# Fitting a nanobody to a helix-and-loop surface of an Fe2OG dioxygenase

A protein surface that mixes greasy side chains with charges and exposed backbone poses a chemical problem. Burying nonpolar atoms is generally favorable, but a polar group stripped of water needs a new partner. The site considered here, on an Fe2OG dioxygenase domain-containing protein, presented that mixture across helices, loops and short stretches of strand.

Target sequence: MAAVPSEPDQHGLFDMPEPPREPVDLPSGARFLPDWLTMDQQQWIVRQYRQWRNGPVPPRRPRYGSGQMSVEMLSLGWHWAGNGFSRNAVDVNNARILPMPDWAVKVGRMVTGDPTYTPDSLLANHYGPGATMGMHRDADESSPAPVVSLSIGDTCRFRFGNAETRTKPYTDVELRSGDAFVFGGPARWNFHGVPRVLDGTAPDECGITGRLNITMRVTGMDS

Starting nanobody sequence: EVQLLESGGGEVQPGGSLRLSCAASGFTFIIRAMSWYRQAPGKQREWVSTIFLNGHAHYAESVKGRFTISRDNAKNTLYLQMSSLRAEDTAVYYCAKVLLIFYDSGSVTDYYYWGQGTLVTVKP

The two are predicted to dock like this:
């Protein structure tokens, strides 16, 4: 993932109409899948995240040039360190990262509809108060396979743009706890970001504060 | 609550055709993969076909080229068009929706919501 440090675009956050909640195909084949995870599944994933962050490689906010991302991140399978992948957490403590979970591969296959889809990297993004993610595209991977995103906790305004610029045209989607979002094919290289997280909107049952995003990808590192 | 209601079964001669239907309710149909399974007398239930939310379909080897799965998202209905039927296709056919169950051990199992089934009998 080639994310840049985020700075909020306050004009963009407040100018758009409320995004739809219905399942939609976005331009270029991206898909919004509301209410995809059950509450039991969300709670289970939160428990896994708690175990991961207490494991061998704690989360951190990656540094990027002279800046620092506002989102806490950890990886499973292949570790993303801002501009590349490694088996070791080279920007944390150089420990070997935990493997890609089988359950995530299974979820990815169900969501993409491709029984051969085999993501080898899971990135957990945890948004605390005021955290955002600027418009970026997931370009560190050599594979064109889809990106699958699961949202748990606080609602966010997710901005899905185009492949040419970090600006318009784009579509804002409201991602709530339990929602999935998938982009592949022509949309695989579109810019996207999270201009806003709506603090305090998580269902109490989730057991997490802030927004937890699980993003899975095929890195191309094992081919 | 999830409900799946199969119909369209019946008796048919070898080489004949049938179209099975499954009316679905209690969940957002368009975002879910849907499957057909079948169970012949005295045998384990076996997978027949799956159609994913993107329209891609996959088939068991034993039915490839003879069966076609499709979906009508406006009617929340799943179909199985069966042709060139053989005696070994005789079975109760079930519409299925899969829920993944995650265990604290790290394992994942499939839990199936099944319809009541519809019987297909291909005469010897």
């Amino acid at each position: 993932m080639a994310a840049v440090p985020s700075e909020p675009d306050q004009h963009g956050l407040f100018d758009m109409p409320e995004p739809p909640r219905e399942p939609v195909d976005l331009p270029s084949g991206a898909r919004f899948l509301p209410d995809w995870l059950t509450m039991d599944q969300q709670q289970w994933i939160v428990r896994q995240y708690r175990q991961w962050r207490n494991g061998p490689v704690p989360p951190r906010r990656p540094r990027y040039g002279s800046g620092q991302m506002s989102v806490e991140m950890l990886s499973l399978g292949w570790h993303w360190a801002g501009n590349g992948f490694s088996r070791n957490a080279v920007d944390v403590n150089n420990a070997r990262i935990l493997p890609m979970p089988d359950w995530a591969v299974k979820v990815g296959r169900m969501v993409t509809g491709d029984p051969t889809y085999t993501p080898d990297s899971l990135l957990a993004n945890h948004y605390g108060p005021g955290a955002t993610m600027g418009m970026h595209r997931d370009a560190d991977e050599s594979s064109p396979a889809p990106v699958v995103s699961l949202s748990i906790g606080d609602t966010c305004r997710f901005r899905f743009g185009n492949a040419e610029t970090r600006t318009k045209p784009y579509t804002d989607v409201e991602l709530r706890s339990g929602d999935a979002f998938v982009f592949g094919g022509p949309a695989r290289w579109n810019f996207h970001g999270v201009p806003r997280v709506l603090d305090g909107t998580a269902p109490d049952e989730c057991g997490i504060t802030g927004r937890l995003n699980i993003t899975m990808r095929v890195t191309g590192m094992d081919s | 609550e999830v409900q799946l209601l199969e119909s369209g079964g019946g008796e048919v001669q070898p080489g004949g055709s049938l179209r099975l239907s499954c009316a679905a309710s209690g969940f957002t149909f368009i975002i879910r993969a849907m499957s057909w399974y079948r169970q012949a007398p005295g045998k384990q239930r076996e997978w027949v076909s799956t159609i994913f939310l993107n329209g891609h379909a996959h088939y068991a080897e034993s039915v490839k080229g003879r069966f076609t799965i499709s979906r009508d998202n406006a009617k929340n209905t799943l179909y199985l068009q069966m042709s060139s039927l053989r005696a070994e296709d005789t079975a109760v056919y079930y519409c299925a929706k899969v829920l993944l169950i995650f265990y604290d051990s790290g394992s994942v199992t499939d839990y199936y919501y099944w319809g009541q089934g519809t019987l297909v009998t291909v005469k010897p």

All structures and binding effects described here were computed, and none was measured. Residues are numbered sequentially along each chain, without an antibody numbering scheme, and CDR1, CDR2 and CDR3 denote the nanobody's binding loops. Each variant was built on the running best and compared with it.

## H58I+D110N

With H58I+D110N, the binder was predicted to outperform the starting design by a wide margin. The start could not be placed reliably on the target, whereas this variant could. Yet neither I58 in CDR2 nor N110 in CDR3 made a consistent target contact, so the contacts did not explain the gain, and neither mutation could be credited alone. Both were carried forward.

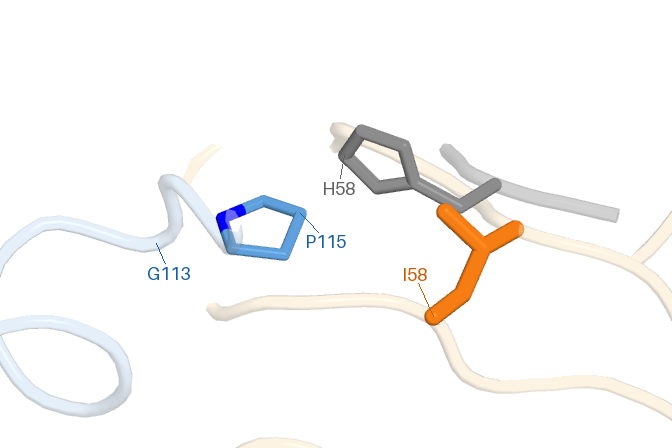
H58I is shown with target G113 and P115, with the old side chain in gray, the new one in orange and target residues in blue. Throughout, dashed lines are the polar contacts of just the one model drawn; the description keeps to bonds found in a majority of the models.

## I31V+F52P

Against the running best, I31V+F52P was computed to be much weaker. Binder I31 in CDR1 had lacked a steady partner, while F52 in CDR2 had rested against target G113. Afterward, no reliable binding arrangement emerged. Proline removes the aromatic ring and restricts the backbone, which may have disturbed CDR2, although I31V could also have contributed. The pair was dropped.

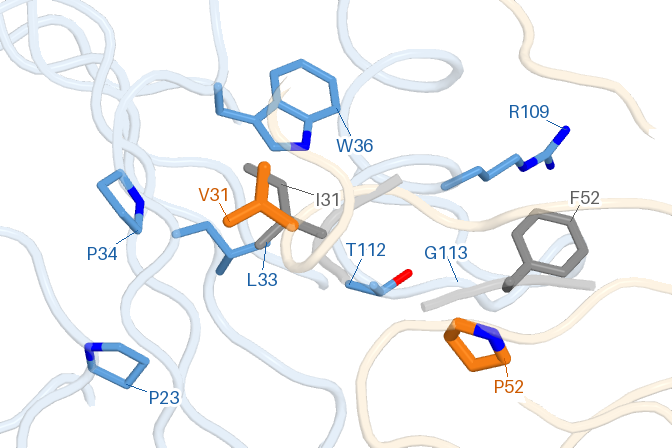
I31V+F52P is shown with target residues including P23, L33, W36 and G113.

## L100M+F102V

L100M+F102V sharply lowered predicted affinity. In CDR3, L100 had lain against target K106, V107 and M110, and F102 against target Q41, W44 and V107. The variant had no dependable placement. Both replacements were still hydrophobic, suggesting that this helical surface needed a particular shape as well as greasiness. Neither was kept.

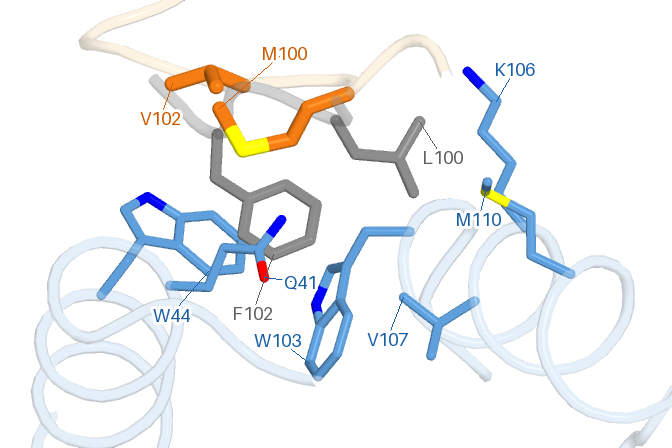
L100M+F102V is laid onto the earlier design's pose, with target Q41, W44, W103, K106, V107 and M110.

## I30S+L53Y

For I30S+L53Y, modelled binding showed a gain over the running best. Neither original side chain had consistently reached the target. Now the nanobody shifted, and its Y53 packed against target R31, V111, T112 and G113 and hydrogen-bonded to the V111 backbone. Binder S30 grazed target P23 and R31, while binder F52 picked up target M110.

The new hydrogen bond offered a plausible explanation, since a leucine side chain cannot make one, but the two mutations were not separated. Both entered the running best.

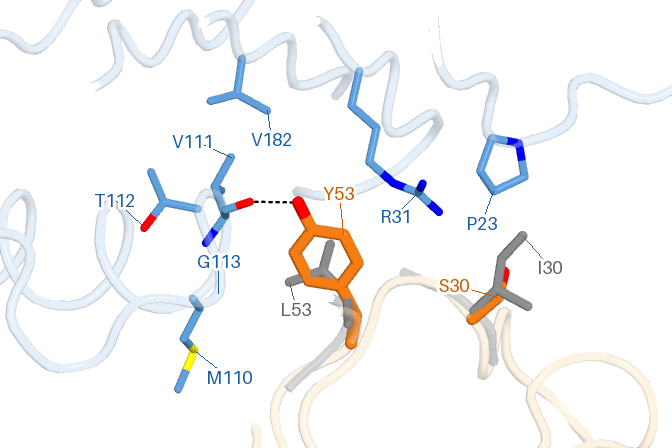
I30S+L53Y is shown with target residues including P23, R31, V111, T112 and G113.

## Y53S

With Y53S, the binder was predicted to perform about like the running best. Serine exchanged the tyrosine's packing and backbone hydrogen bond for a hydrogen bond to target R31. The backbone of binder I31 gained a bond to target W36, while binder F52 lost target M110 and binder N54 lost its bond and packing with target G113.

A large ring thus seemed dispensable here, perhaps because a small hydroxyl-bearing residue could find another partner. The running best retained Y53.

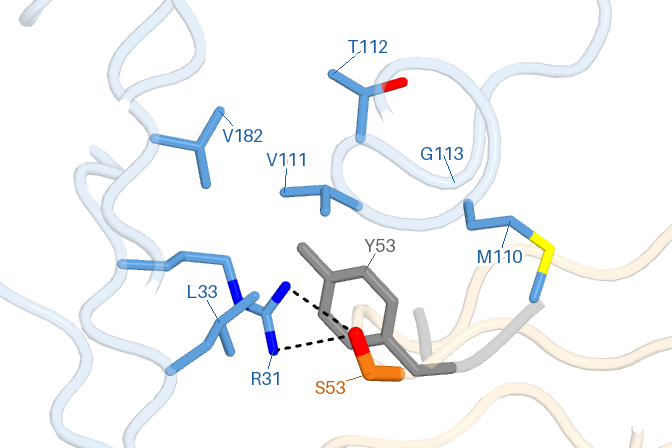
Y53S is shown with target residues including R31, M110, V111 and G113.

## I31D+Y103F

Relative to the running best, I31D+Y103F came out far weaker in the predictions. Binder I31 had by now settled against target P23, L33 and W36. Aspartate kept only L33 of these and formed a salt bridge with target R31. Binder position 103 kept its backbone hydrogen bond to target W44.

The salt bridge may not have repaid the cost of putting a charge on a nonpolar patch, though Y103F could not be ruled out. Both mutations were discarded.

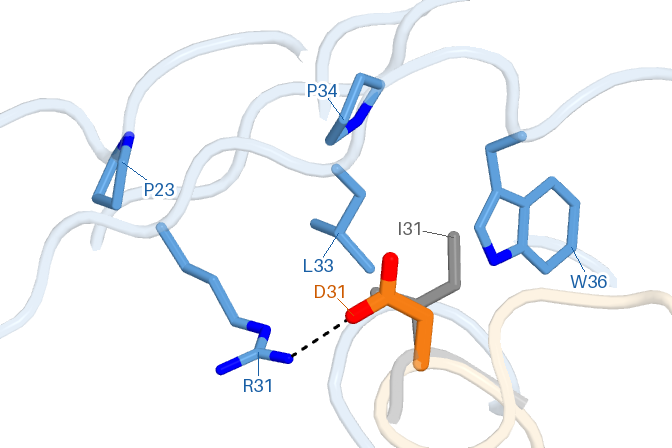
I31D is shown with target P23, R31, L33, P34 and W36.

## Y103S

Y103S raised predicted affinity. The hydrogen bond to target W44 survived, as it used the binder's backbone. Elsewhere, binder V108 gained packing against target K106, while binder Y53 lost target T112 and binder L100 lost target M110. The smaller side chain may have let CDR3 settle differently, but this mixed exchange did not clearly explain the gain. S103 was carried forward.

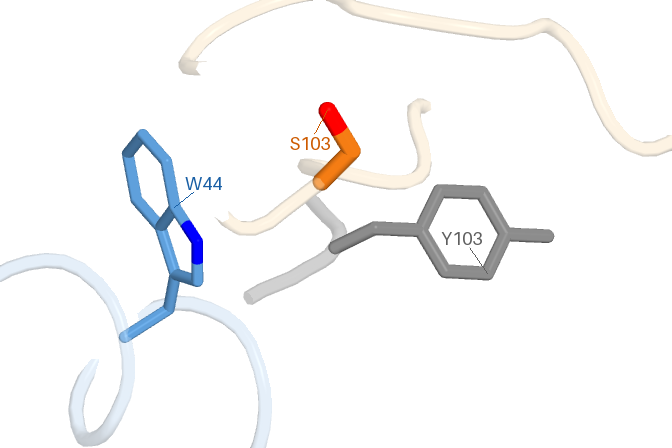
Y103S is shown with target W44.

## L100S+S103N

For L100S+S103N, the computed result was a large loss in binding. Binder L100 had packed against target K106 and V107, and the backbones of binder L100 and S103 had bonded to target Q41 and W44, respectively. The variant could not be positioned with confidence. Losing leucine's nonpolar bulk was a reasonable suspect, although the asparagine's share was unknown. The running best stood.

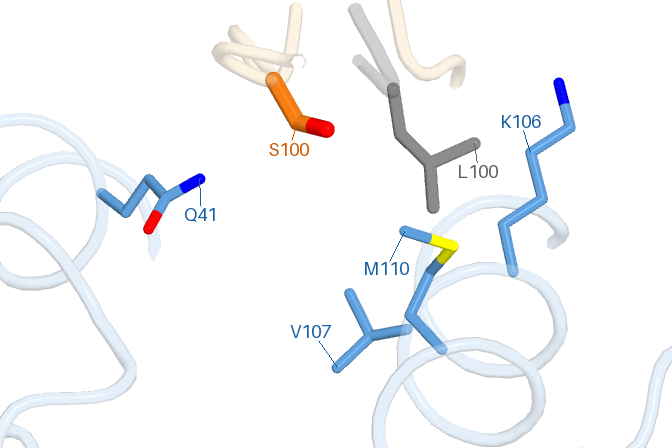
L100S is shown with target Q41, K106, V107 and M110.

## A33M+L100E

With A33M+L100E, the binder was predicted to fall far short of the running best. Binder A33 had touched target M110, and binder L100 had covered target K106 and V107, but the variant yielded no convincing complex. Methionine may have crowded a space suited to alanine. Glutamate, despite the nearby lysine, may have been costly to bury beside valine. Neither was retained.

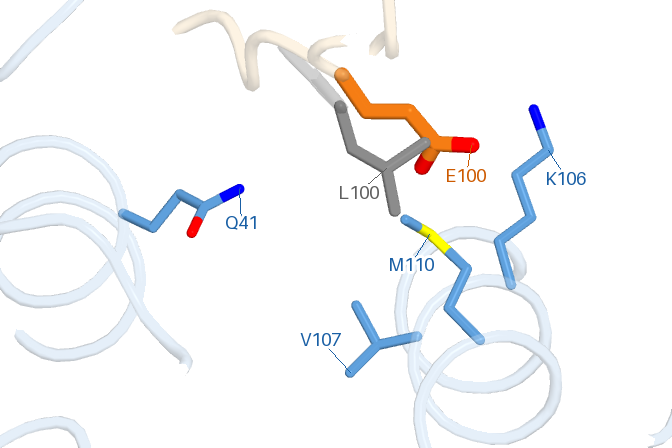
L100E is shown with target Q41, K106, V107 and M110.

## F102Y+D104L

Compared with the running best, F102Y+D104L was modelled as much weaker. Binder F102 had nestled among target Q41, W44, I45, W103 and V107, whereas binder D104 had only brushed target W44 and R47. No well-defined pose remained. Tyrosine's hydroxyl may have fitted poorly in the largely nonpolar pocket, or removing a negative charge near arginine may have mattered. The pair was set aside.

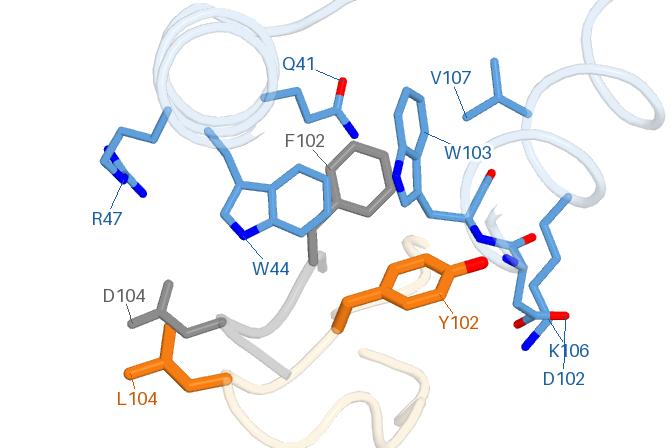
F102Y+D104L is laid onto the earlier design's pose, with target residues including Q41, W44, R47, W103 and V107.

## L100W

L100W greatly reduced expected affinity. Tryptophan preserved the backbone bond to target Q41 and the packing against target K106 and V107, and it also reached target M110. However, binder F102 lost target I45, and binder V108 lost target K106. The bulky ring probably displaced its neighbors, illustrating how a local gain in contact can cost fit elsewhere. Leucine stayed.

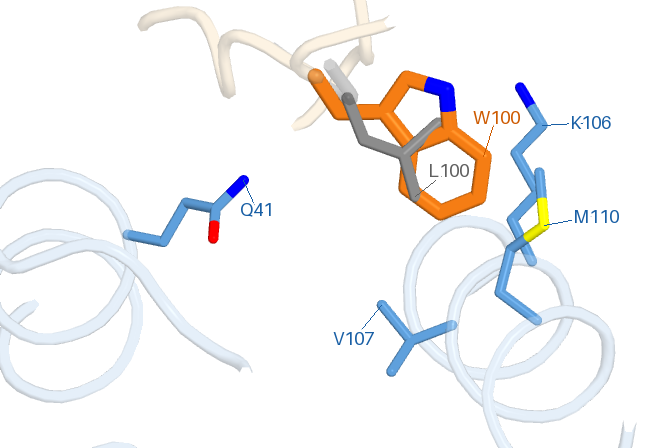
L100W is shown with target Q41, K106, V107 and M110.

## I31P+Y53F

For I31P+Y53F, predicted binding showed a steep loss relative to the running best. Binder I31 had covered target P23, L33 and W36, while binder Y53 had contacted target R31, L33, V111 and G113. The variant's placement was uncertain. Phenylalanine lacks the hydroxyl that could bond to the target V111 backbone, and proline could have distorted CDR1, so either might have been responsible. Both were dropped.

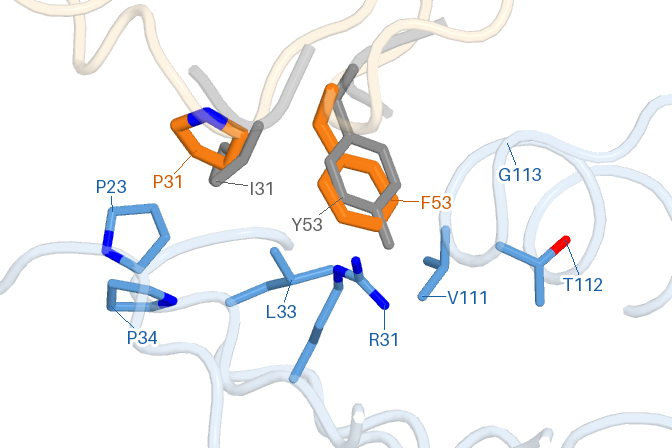
I31P+Y53F is shown with target residues including P23, R31, L33, V111 and G113.

## R32I

With R32I, the binder was computed to underperform the running best severely. R32 in CDR1 had hydrogen-bonded to the backbone of target D35 and W36 and lain against W36. Isoleucine made no lasting contact. It lacks both arginine's reach and its side-chain hydrogen-bond donors, which likely explained the loss. Arginine was retained.

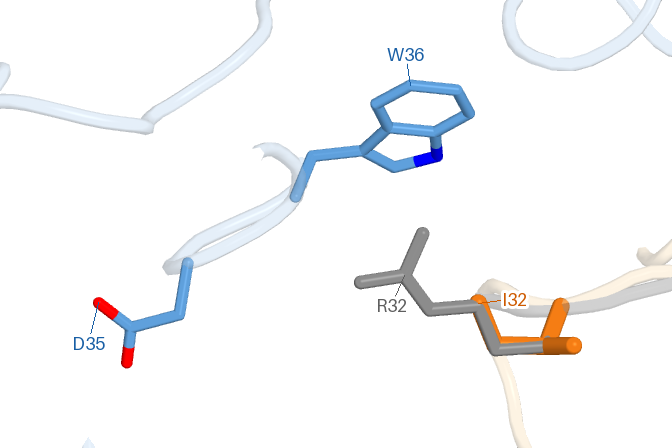
R32I is shown with target D35 and W36.

## F102Y+S103Y

Against the running best, F102Y+S103Y was predicted to be far weaker. Binder F102 had occupied its pocket and binder S103 had bonded through its backbone to target W44, but the variant had no trustworthy pose. Tyrosine at binder position 103 had earlier been less favorable yet compatible with a defined complex, so suspicion fell on F102Y, although it was never tested alone. The running best was unchanged.

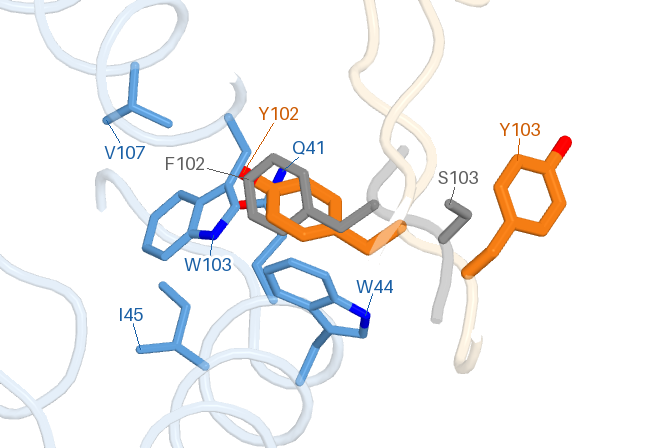
F102Y+S103Y is shown with target Q41, W44, I45, W103 and V107.

## F102I

F102I lowered modelled affinity by a large margin. Isoleucine still met target W44 and W103 but lost target Q41, I45 and V107, while binder Y53 regained target T112. This single mutation suggested that a smaller, branched side chain could not fill the space occupied by the flat phenyl ring. It was not kept.

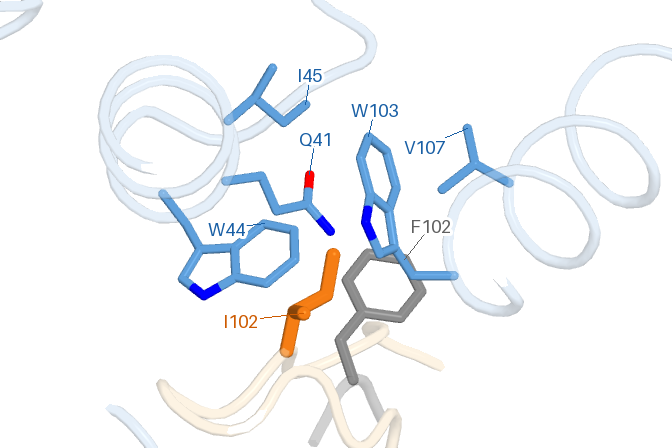
F102I is shown with target Q41, W44, I45, W103 and V107.

## What this target wants from a binder

The best design overall carried I30S+L53Y+H58I+Y103S+D110N. It had a confidently modelled interface and was predicted to bind far better than the start.

Final sequence: EVQLLESGGGEVQPGGSLRLSCAASGFTFSIRAMSWYRQAPGKQREWVSTIFYNGHAIYAESVKGRFTISRDNAKNTLYLQMSSLRAEDTAVYYCAKVLLIFSDSGSVTNYYYWGQGTLVTVKP

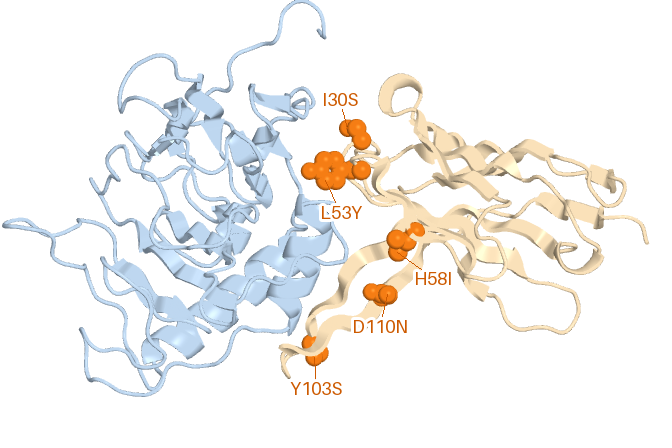
The final complex is shown with the target in pale blue, the binder in pale orange and side chains that differ from the start as orange spheres.

Against the target's helices, the predictions favored closely fitted hydrophobic residues in CDR3: leucine at 100 and phenylalanine at 102, accompanied by V108. Binder position 103 bonded through its backbone, and serine was preferred there to tyrosine.

In CDR1, the favored arrangement placed nonpolar I31 against target P23, L33 and W36, hydrogen-bonding R32 against the target's loop backbone, and small A33 against target M110. In CDR2, F52, N54 and H56 covered the target loop from T112 to P115, while position 53 accepted either tyrosine or serine, both able to hydrogen-bond. Binder I58 and N110 were favored as a pair, without an evident contact role.

The predictions argued most directly against tryptophan at binder position 100 and isoleucine at 32 or 102. With less certainty, because the mutations came in pairs, they also disfavored proline at 31 or 52, negative charge at 31 or 100, serine at 100 and tyrosine at 102.